The target is the major tail protein, or possibly one domain of it.

Target sequence: MSKSTVVIADRLLCDDRDIGDYVKLTLPELKWKTDTMTGAGIGGDIDVPLYGLAEAMSCQIDLRSVSAENAALVMTPGAHKIEARFNRNAMKSDGSVIKAGTKVFMTGFSAGLSAGSVQRGSAMEGNASLSVYRYRWVEDGQELFLVDQVNQKVKVKGRDYSDALQV

Starting minibinder: DDDDDDDENERQRKLLRSQILLPIEGNIIIQLIKKIRKTTDKEERKRLIKNLIILLKEFKETKIEYIEYKQ

Co-folded model of the target and the binder:
């Protein structure tokens, strides 16, 4: 019963091609262990490794209608670049609001077809799950954050903190 | 001028930003502290401490906003 951020973006692109008729997008969860978020603050010896973010980062695209073209987009092995564009305010499942003018970028490997099968629950179930290693959020043209586990880069509000990740 | 709720939209946007940023900022702080403890070069250590001070200030402000607006 993990909390999932489910949204419907106004446009959803995979590898710069509009996916078109999709049902929903589940965004990566950026959540640490509860004791990092809930109470201790920074003063303790809390050993929270950064790869927890990478291991927690996944996204899922549910397709309304699977065609040979969008099946190839979401089922092709390798890295895929997902871009979600929000032209109107969008409410997340927790009641918070993604502001119009937001773009969300995710790069990852296809991971949701681990047995090559799609679970059946309706007539046109097709979904793609990606193991996301690069996650970037832009509001009104300003980057809120970038996390890139492959290139060991992290930026917050335009300031580069990647030195923290390097040996 | 039609948007009566601009202040409430901005409040909800700040709440979302805080929810996203707190775990990221907190993790970077922890990693900076670990790296500072391992760093022996004095000039590099100074640079890392400067970054830590900046981020601690940012984290405090983000945490205050989260507590204020999460209701």
């Amino acid at each position: 019963m993990s909390k999932s951020t489910v949204v419907i973006a106004d446009r959803l692109l995979c590898d710069d091609r509009d996916i078109g008729d999709y049902v929903k997008l589940t965004l990566p969860e950026l959540k640490w262990k509860t004791d990092t978020m809930t109470g201790a603050g920074i003063g303790g010896d809390i050993d929270v490794p950064l790869y927890g973010l990478a291991e927690a980062m996944s996204c899922q695209i549910d397709l309304r209608s699977v065609s040979a073209e969008n099946a190839a987009l979401v089922m092709t092995p390798g890295a895929h670049k997902i871009e979600a564009r929000f032209n109107r305010n969008a409410m997340k499942s927790d009641g918070s609001v993604i502001k119009a003018g937001t773009k969300v970028f995710m790069t990852g490997f296809s991971a949701g077809l681990s047995a090559g099968s799609v679970q059946r629950g309706s007539a046109m179930e097709g979904n793609a799950s990606l193991s996301v290693y690069r996650y970037r959020w832009v509001e009104d043209g300003q980057e809120l954050f970038l996390v890139d586990q492959v290139n060991q880069k992290v930026k917050v509000k335009g300031r580069d903190y990647s030195d923290a990740l390097q040996v | 001028d039609d948007d009566d709720d601009d202040d409430e939209n901005e409040r909800q946007r700040k709440l979302l930003r805080s929810q996203i940023l707190l775990p990221i900022e907190g993790n970077i702080i922890i990693q900076l502290i670990k790296k500072i403890r391992k760093t022996t070069d004095k000039e590099e250590r100074k640079r890392l401490i400067k970054n830590l001070i900046i981020l601690l200030k940012e984290f405090k402000e983000t945490k205050i906003e989260y507590i204020e607006y999460k209701q």

All structures and effects on binding described here are computed predictions of the interface, and none was measured.

## Mutant 1: R13T/F59L

Arg13, on the binder's first helix, formed a salt bridge with target Glu139 and lay against the like-charged Lys99. Phe59, on the second helix, had no consistent target contact. With R13T/F59L, the binder was predicted to grip the target worse, so the starting sequence remained the working design. The mutant could not be placed reliably. Threonine can neither reach as far as arginine nor pair charges with Glu139, though losing Phe59 may also have disturbed the binder's fold.

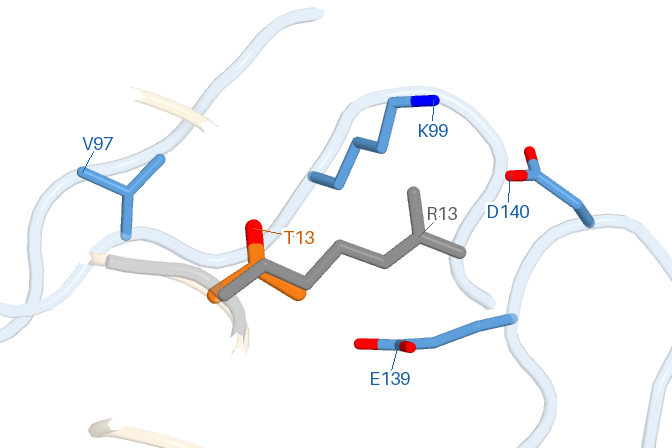
R13T beside target Lys99 and Glu139, with the old side chain gray, the new one orange and target residues blue. The close-ups each come from a single predicted structure, whose polar contacts are dashed; the description keeps to bonds found in a majority of the models.

## Mutant 2: N27P

Asn27, in the binder's first helix, rested against target Trp32. N27P was expected to raise affinity and became the working design. Proline kept that contact. Binder Ile20 gained target Leu144 and binder Leu32 gained Tyr161, while binder Arg17 lost its salt bridge to Glu139. Proline usually strains a helix, but here a slight bend may have improved the fit along the target.

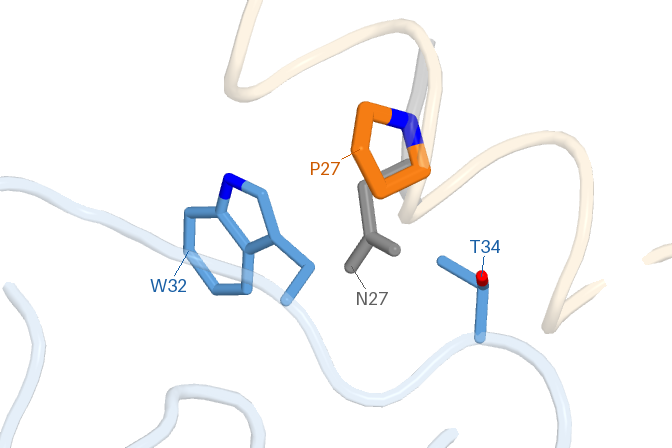
N27P beside target Trp32 and Thr34.

## Mutant 3: P27K/E58D

Binder Pro27 lay against target Trp32, and Glu58, on the second helix, only grazed target Lys157. Relative to the working design, predicted binding deteriorated sharply with P27K/E58D, and the pair was dropped. No dependable binding mode emerged. Lysine would replace a compact ring with a long, charged chain, and aspartate has less reach toward Lys157. Either could have been responsible.

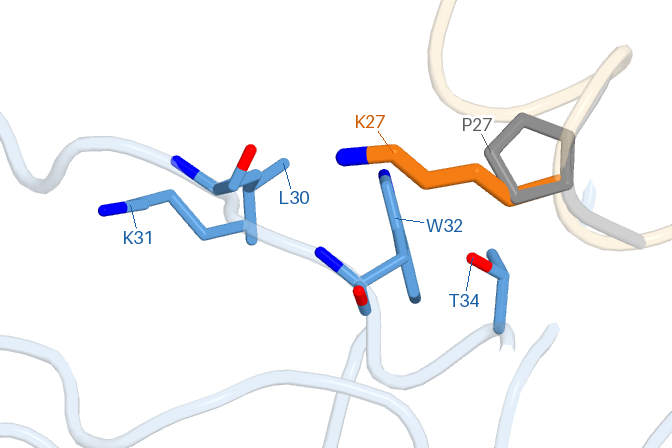
P27K beside target Leu30, Lys31 and Trp32.

## Mutant 4: L48M/L55F

Both mutations fell on the binder's second helix, where Leu48 had no regular target contact and Leu55 touched target Tyr161. Carrying L48M/L55F, the binder was predicted to lose much of its affinity, so neither was kept. Its position on the target became uncertain. Phenylalanine may have been too bulky beside Tyr161, although the methionine could also have altered packing within the binder.

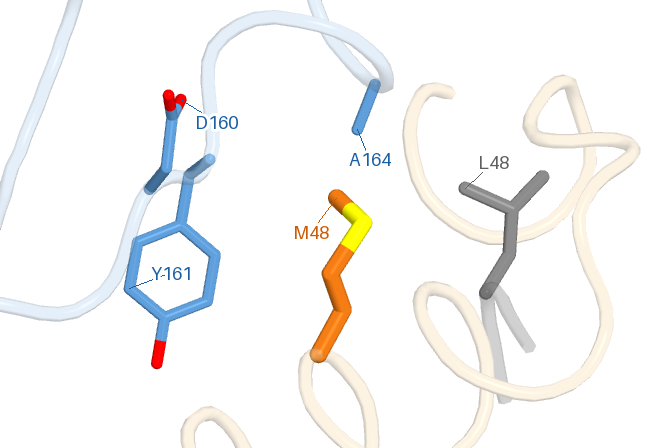
L48M near target Asp160, Tyr161 and Ala164.

## Mutant 5: P27N/I28V

Binder Pro27 touched target Trp32, while Ile28 sat against target Leu53, Val154 and Tyr161. With P27N/I28V, the modelled grip was about the same, and the working design stayed as it was. Asn27 contacted Trp32 and Leu53, Val28 retained Val154 and Tyr161, and binder Arg17 recovered its bridge to Glu139. Proline was therefore dispensable alongside valine, perhaps because the smaller neighbor offered another way to seat the helix.

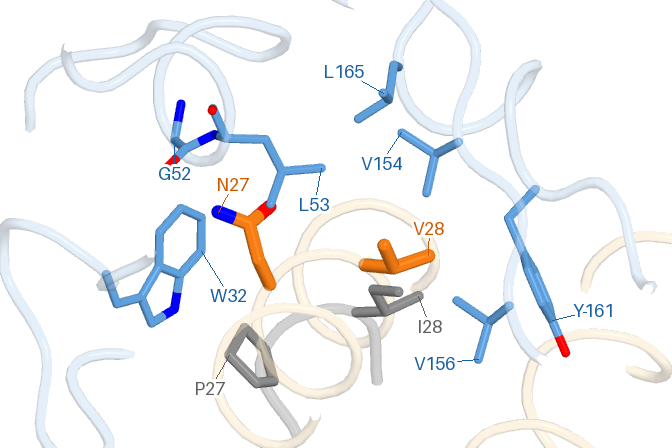
P27N/I28V among target Trp32, Leu53, Val154 and Tyr161.

## Mutant 6: L16Q/R37K

On the binder's first helix, Leu16 just brushed target Glu139, and Arg37 made no lasting target contact. L16Q/R37K was expected to leave affinity essentially intact and was not adopted. Gln16 lightly touched target Thr102, Trp137 and Glu139, while Lys37 remained unengaged. Both positions seemed peripheral enough in this arrangement to accept these replacements.

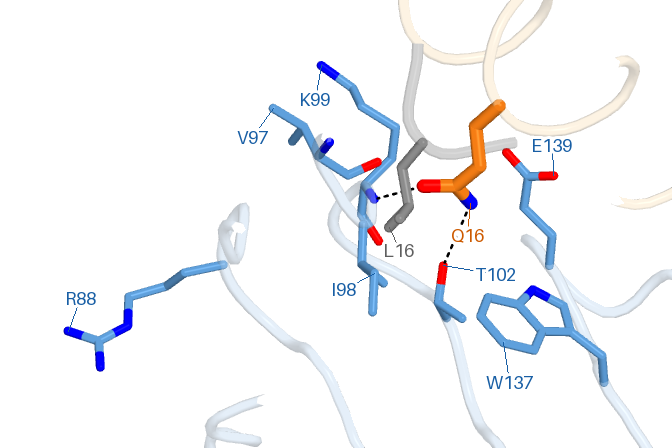
L16Q near target Thr102, Trp137 and Glu139.

## Mutant 7: R17N

Binder Arg17 lay against target Leu144, with its charge close to target Lys157. Compared with the working design, computed binding deteriorated greatly with R17N, which was discarded. The complex had no reliable structure. Removing a possible repulsion evidently did not make up for losing the long side chain, whose nonpolar stem could cover Leu144 and whose tip had paired with Glu139 in other models.

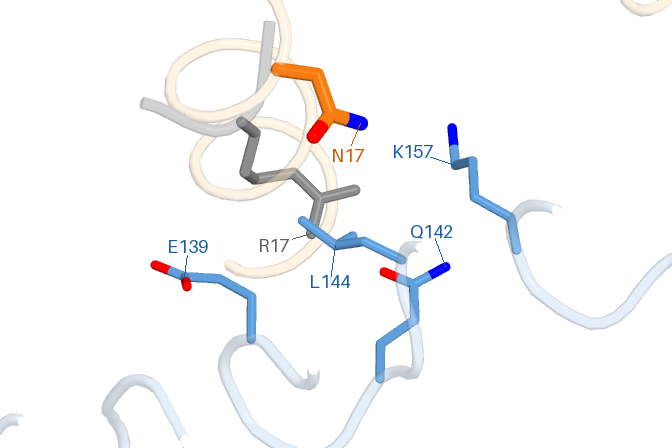
R17N near target Glu139, Leu144 and Lys157.

## Mutant 8: R13Q/R17G

Binder Arg13 skimmed target Glu139 and Asp140, and Arg17, a turn along the helix, rested on Leu144. With R13Q/R17G in place, predicted affinity fell steeply, and the pair was rejected. The binder had no well-defined placement. The mutations removed positive charge beside an acidic patch, and glycine also tends to loosen helices. Since shortening Arg17 alone had been so costly, the effect of R13Q could not be judged.

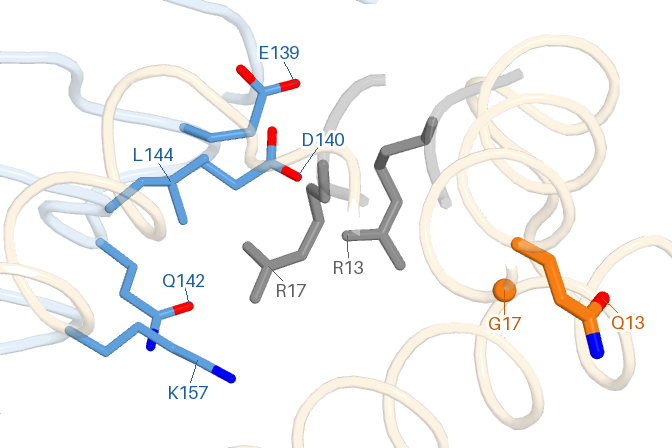
R13Q/R17G near target Glu139, Asp140 and Leu144.

## Mutant 9: P23K/L48Y

Binder Pro23 made a backbone hydrogen bond to target Trp32, while Leu48 had no persistent target contact. With P23K/L48Y, the binder was predicted to grip far better, and this became the working design. Lys23 lay against target Leu30 and hydrogen-bonded to its backbone, whereas Tyr48 only grazed Asp163. The binder also shifted, bringing its Arg13 onto target Phe86, its Leu16 onto Thr5 and its Lys14 into a salt bridge with Glu139. Removing a proline one turn from Pro27 may have relaxed the helix, but the two mutations were not tested separately.

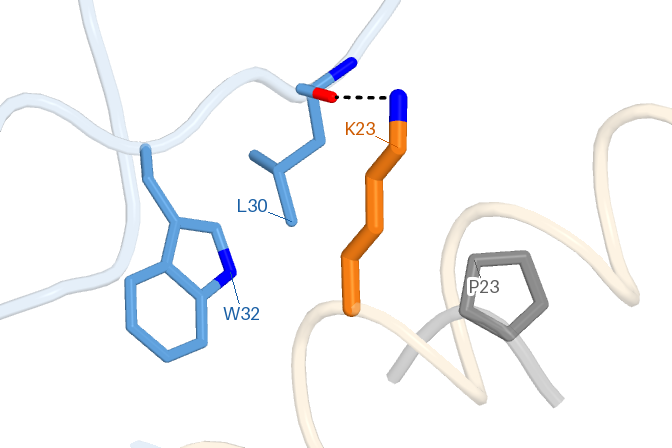
P23K beside target Leu30 and Trp32.

## Mutant 10: L21F

Leu21, on the binder's first helix, sat against target Phe145. L21F was expected to lower affinity substantially and was left out. The mutant's placement was unreliable. Both residues are hydrophobic, so the likely problem was shape, with a broad, rigid ring fitting poorly where leucine had fitted.

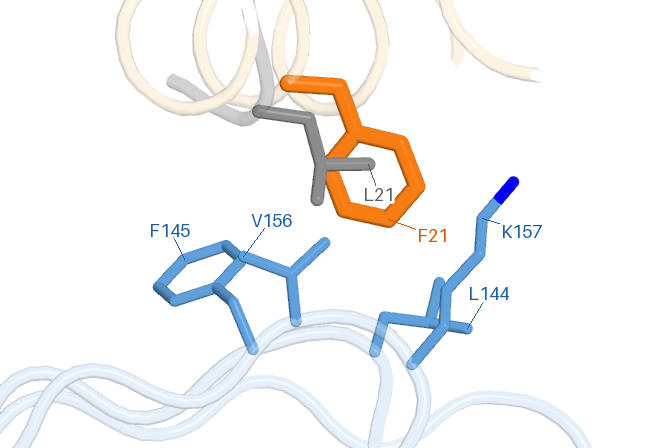
L21F beside target Leu144, Phe145 and Val156.

## Mutant 11: R17K/L32A

Binder Arg17 now lay across target Trp137 and Leu144 and formed a salt bridge with Glu139. Binder Leu32 touched target Tyr161 and Ala164. Against the working design, predicted binding deteriorated markedly with R17K/L32A, and neither was retained. Lys17 preserved arginine's contacts, salt bridge included, but Ala32 no longer held any. Binder Pro27 also lost target Trp32, and binder Lys35 lost Ala164. This pointed to the missing leucine bulk as the likelier cause, without clearing R17K.

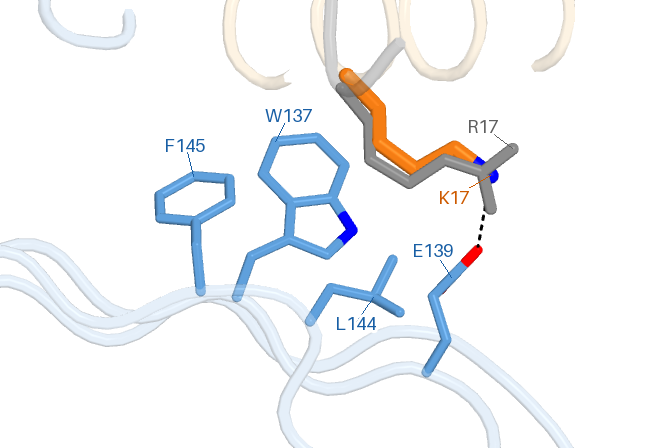
R17K beside target Trp137, Glu139 and Leu144.

## Mutant 12: I54Q/E58Q

On the binder's second helix, Ile54 leaned on target Arg159, and Glu58 formed a salt bridge with target Lys157. With I54Q/E58Q, the computed grip was far worse, so the pair was set aside. No trustworthy arrangement was found. The glutamines removed both a nonpolar surface for the stem of Arg159 and a countercharge for Lys157, plausibly loosening this helix from the basic loop.

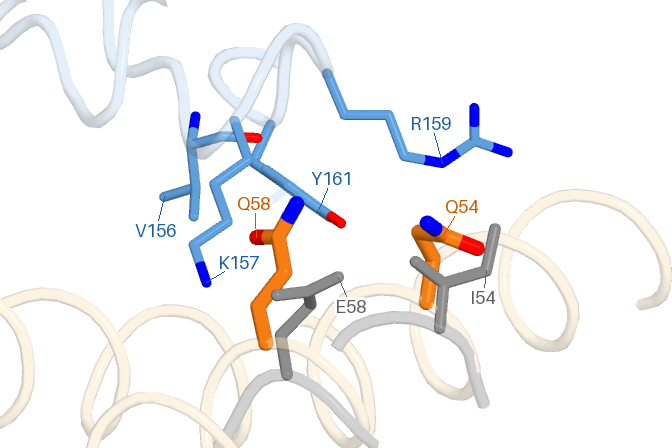
I54Q/E58Q near target Lys157, Arg159 and Tyr161.

## Mutant 13: K23R/E25A

Binder Lys23 touched target Leu30 and hydrogen-bonded to its backbone, while Glu25 rested on target Val156. K23R/E25A was expected to lower affinity considerably and was not carried forward. The binding mode became uncertain. Arginine kept the charge, but its wider tip may not have suited the site, and alanine offered less surface to Val156. Their effects could not be separated.

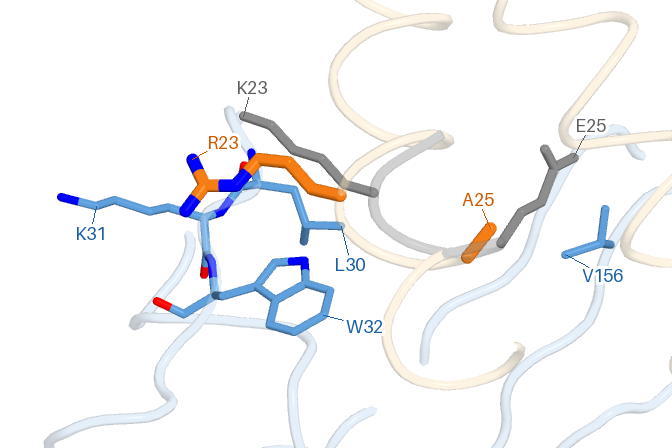
K23R/E25A near target Leu30, Trp32 and Val156.

## Mutant 14: I28L/Q31N

Binder Ile28 contacted target Tyr161 and Leu165, and Gln31 contacted target Tyr51 and Leu165. Relative to the working design, modelled binding improved with I28L/Q31N, and both were adopted. Leu28 settled against Val154 and Tyr161. Asn31 nestled among Leu50, Tyr51 and Ala164, hydrogen-bonding to the backbones of Tyr51 and Ala164. Nearby, binder Lys34 reached target Val48, and binder Lys35 bonded to the backbone of Asp163. The shorter amide seemed well placed to link two target loops, though the reshaped hydrophobic contact may have helped as well.

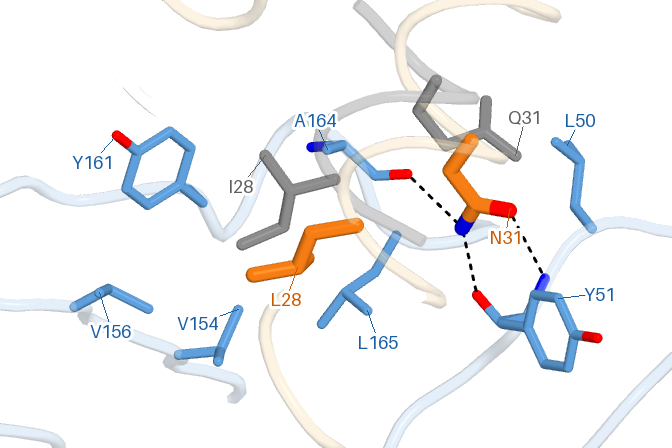
I28L/Q31N among target Tyr51, Val154, Tyr161 and Ala164.

## Mutant 15: N51L

Asn51, on the binder's second helix, hydrogen-bonded to target Arg159 and touched Tyr161. Once the binder carried N51L, its predicted affinity fell sharply, and the mutation was dropped. Leucine touched both residues but could not form the hydrogen bond. The binder shifted, with its Arg13 and Arg17 leaving target Trp137 and its Leu21 leaving Leu144. The polar link had probably helped align the whole interface.

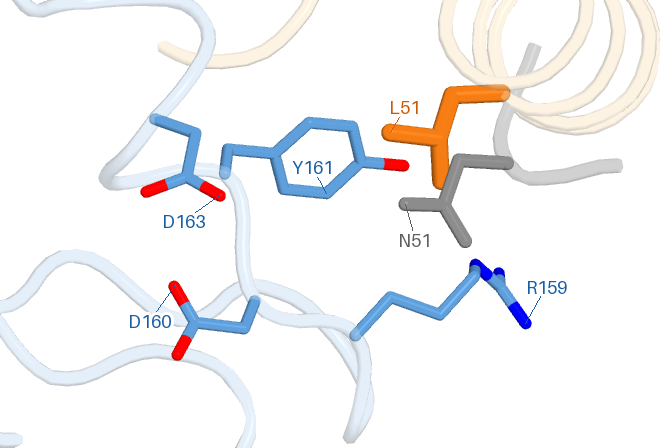
N51L beside target Arg159 and Tyr161.

## Mutant 16: L16E/I54A

Binder Leu16 lay against target Thr5 and Trp137, and Ile54 against target Arg159. With L16E/I54A, the binder was predicted to grip worse, and the working design was unchanged. Glu16 gained a hydrogen bond to Thr5 but lost Trp137, while Ala54 still touched Arg159. Reduced nonpolar coverage at either site may have outweighed the new bond. Glutamine had been tolerated at position 16, but it was uncharged and was tried before the shift in mutant 9.

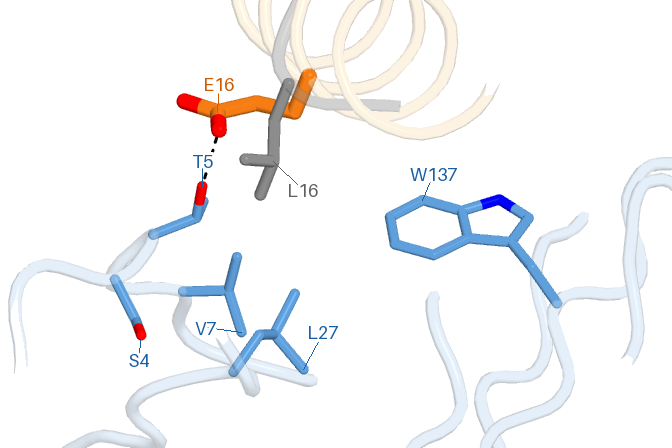
L16E beside target Thr5 and Trp137.

## Mutant 17: K23S/L28R

Binder Lys23 now made a backbone hydrogen bond to target Trp32, and Leu28 sat against target Val154 and Tyr161. K23S/L28R was expected to lower affinity greatly and was rejected. The mutant could not be positioned with confidence. Serine could in principle keep a backbone bond, so the stronger suspect was arginine's charge on a hydrophobic patch that had accepted isoleucine, valine and leucine.

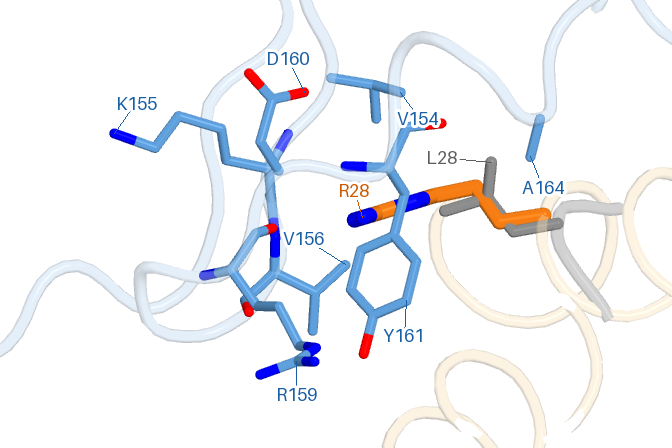
L28R near target Val154, Val156 and Tyr161.

## Mutant 18: N51I/I54Q

Binder Asn51 hydrogen-bonded to target Arg159 and touched Tyr161, while Ile54 also rested on Arg159. Compared with the working design, predicted binding deteriorated severely with N51I/I54Q, and neither was kept. No reliable complex resulted. Like leucine, isoleucine at position 51 lacked a hydrogen-bonding side chain, which may have been enough to explain the loss. Glutamine at 54 apparently did not compensate.

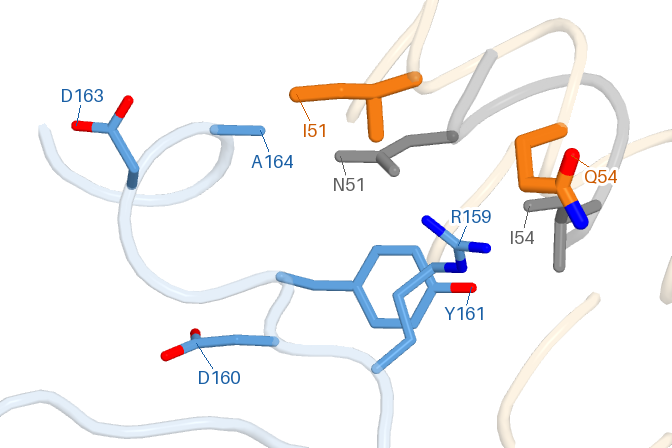
N51I/I54Q near target Arg159 and Tyr161.

## Mutant 19: D6K/E58K

Asp6, near the binder's N-terminus, had no stable target contact, whereas Glu58 formed a salt bridge with target Lys157. For a binder bearing D6K/E58K, computed affinity fell a long way, and the pair was discarded. Its placement was again uncertain. Reversing the charge at 58 probably turned attraction to Lys157 into repulsion, although D6K was not tested alone.

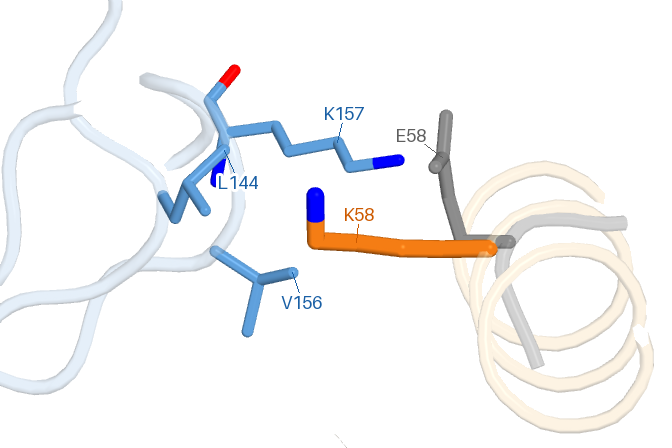
E58K near target Leu144, Val156 and Lys157.

## The resulting design and what the target favors

The best design was mutant 14, which carried P23K/N27P/I28L/Q31N/L48Y and was predicted to bind far better than the starting sequence.

Final sequence: DDDDDDDENERQRKLLRSQILLKIEGPLIINLIKKIRKTTDKEERKRYIKNLIILLKEFKETKIEYIEYKQ

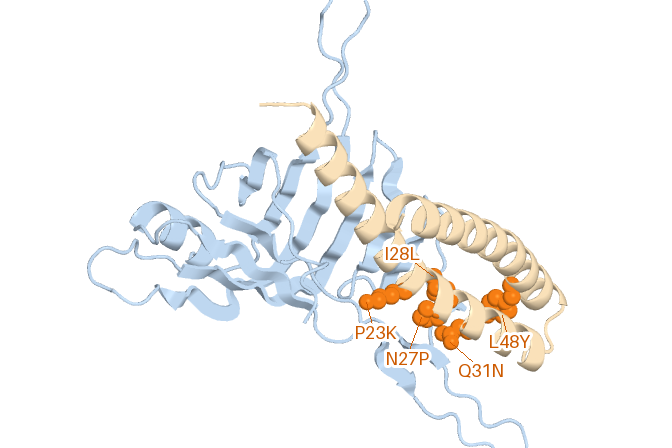
The final complex, with the target pale blue, the binder pale orange and side chains that differ from the start as orange spheres.

The predictions favored a first helix laying aliphatic side chains along the target's aromatic and hydrophobic surface. Binder Leu16, Ile20, Leu21 and Ile24 covered the stretch around target Trp137, Leu144, Phe145 and Trp32, while binder Leu28 and Leu32 met the patch around Tyr161. Proline suited position 27 against Trp32, though asparagine did about as well alongside Val28.

Polar residues were favored at specific sites: a long, basic side chain at binder position 17 by target Glu139, supported by Lys14 and by Arg13 on Trp137; Asn31 between the backbones of target Tyr51 and Ala164; and lysine at 23, near target Leu30 and Trp32. On the second helix, the preferred set was Asn51 and Ile54 against target Arg159, Leu55 against Tyr161 and Glu58 opposite Lys157.

The clearest predicted penalties, each from a single mutation, came from shortening binder Arg17, putting phenylalanine at 21 and replacing Asn51 with leucine. Paired mutations also argued, less directly, against positive charge at 28 or 58, alanine at 32, an aromatic ring at 55 and polar or smaller residues at 54.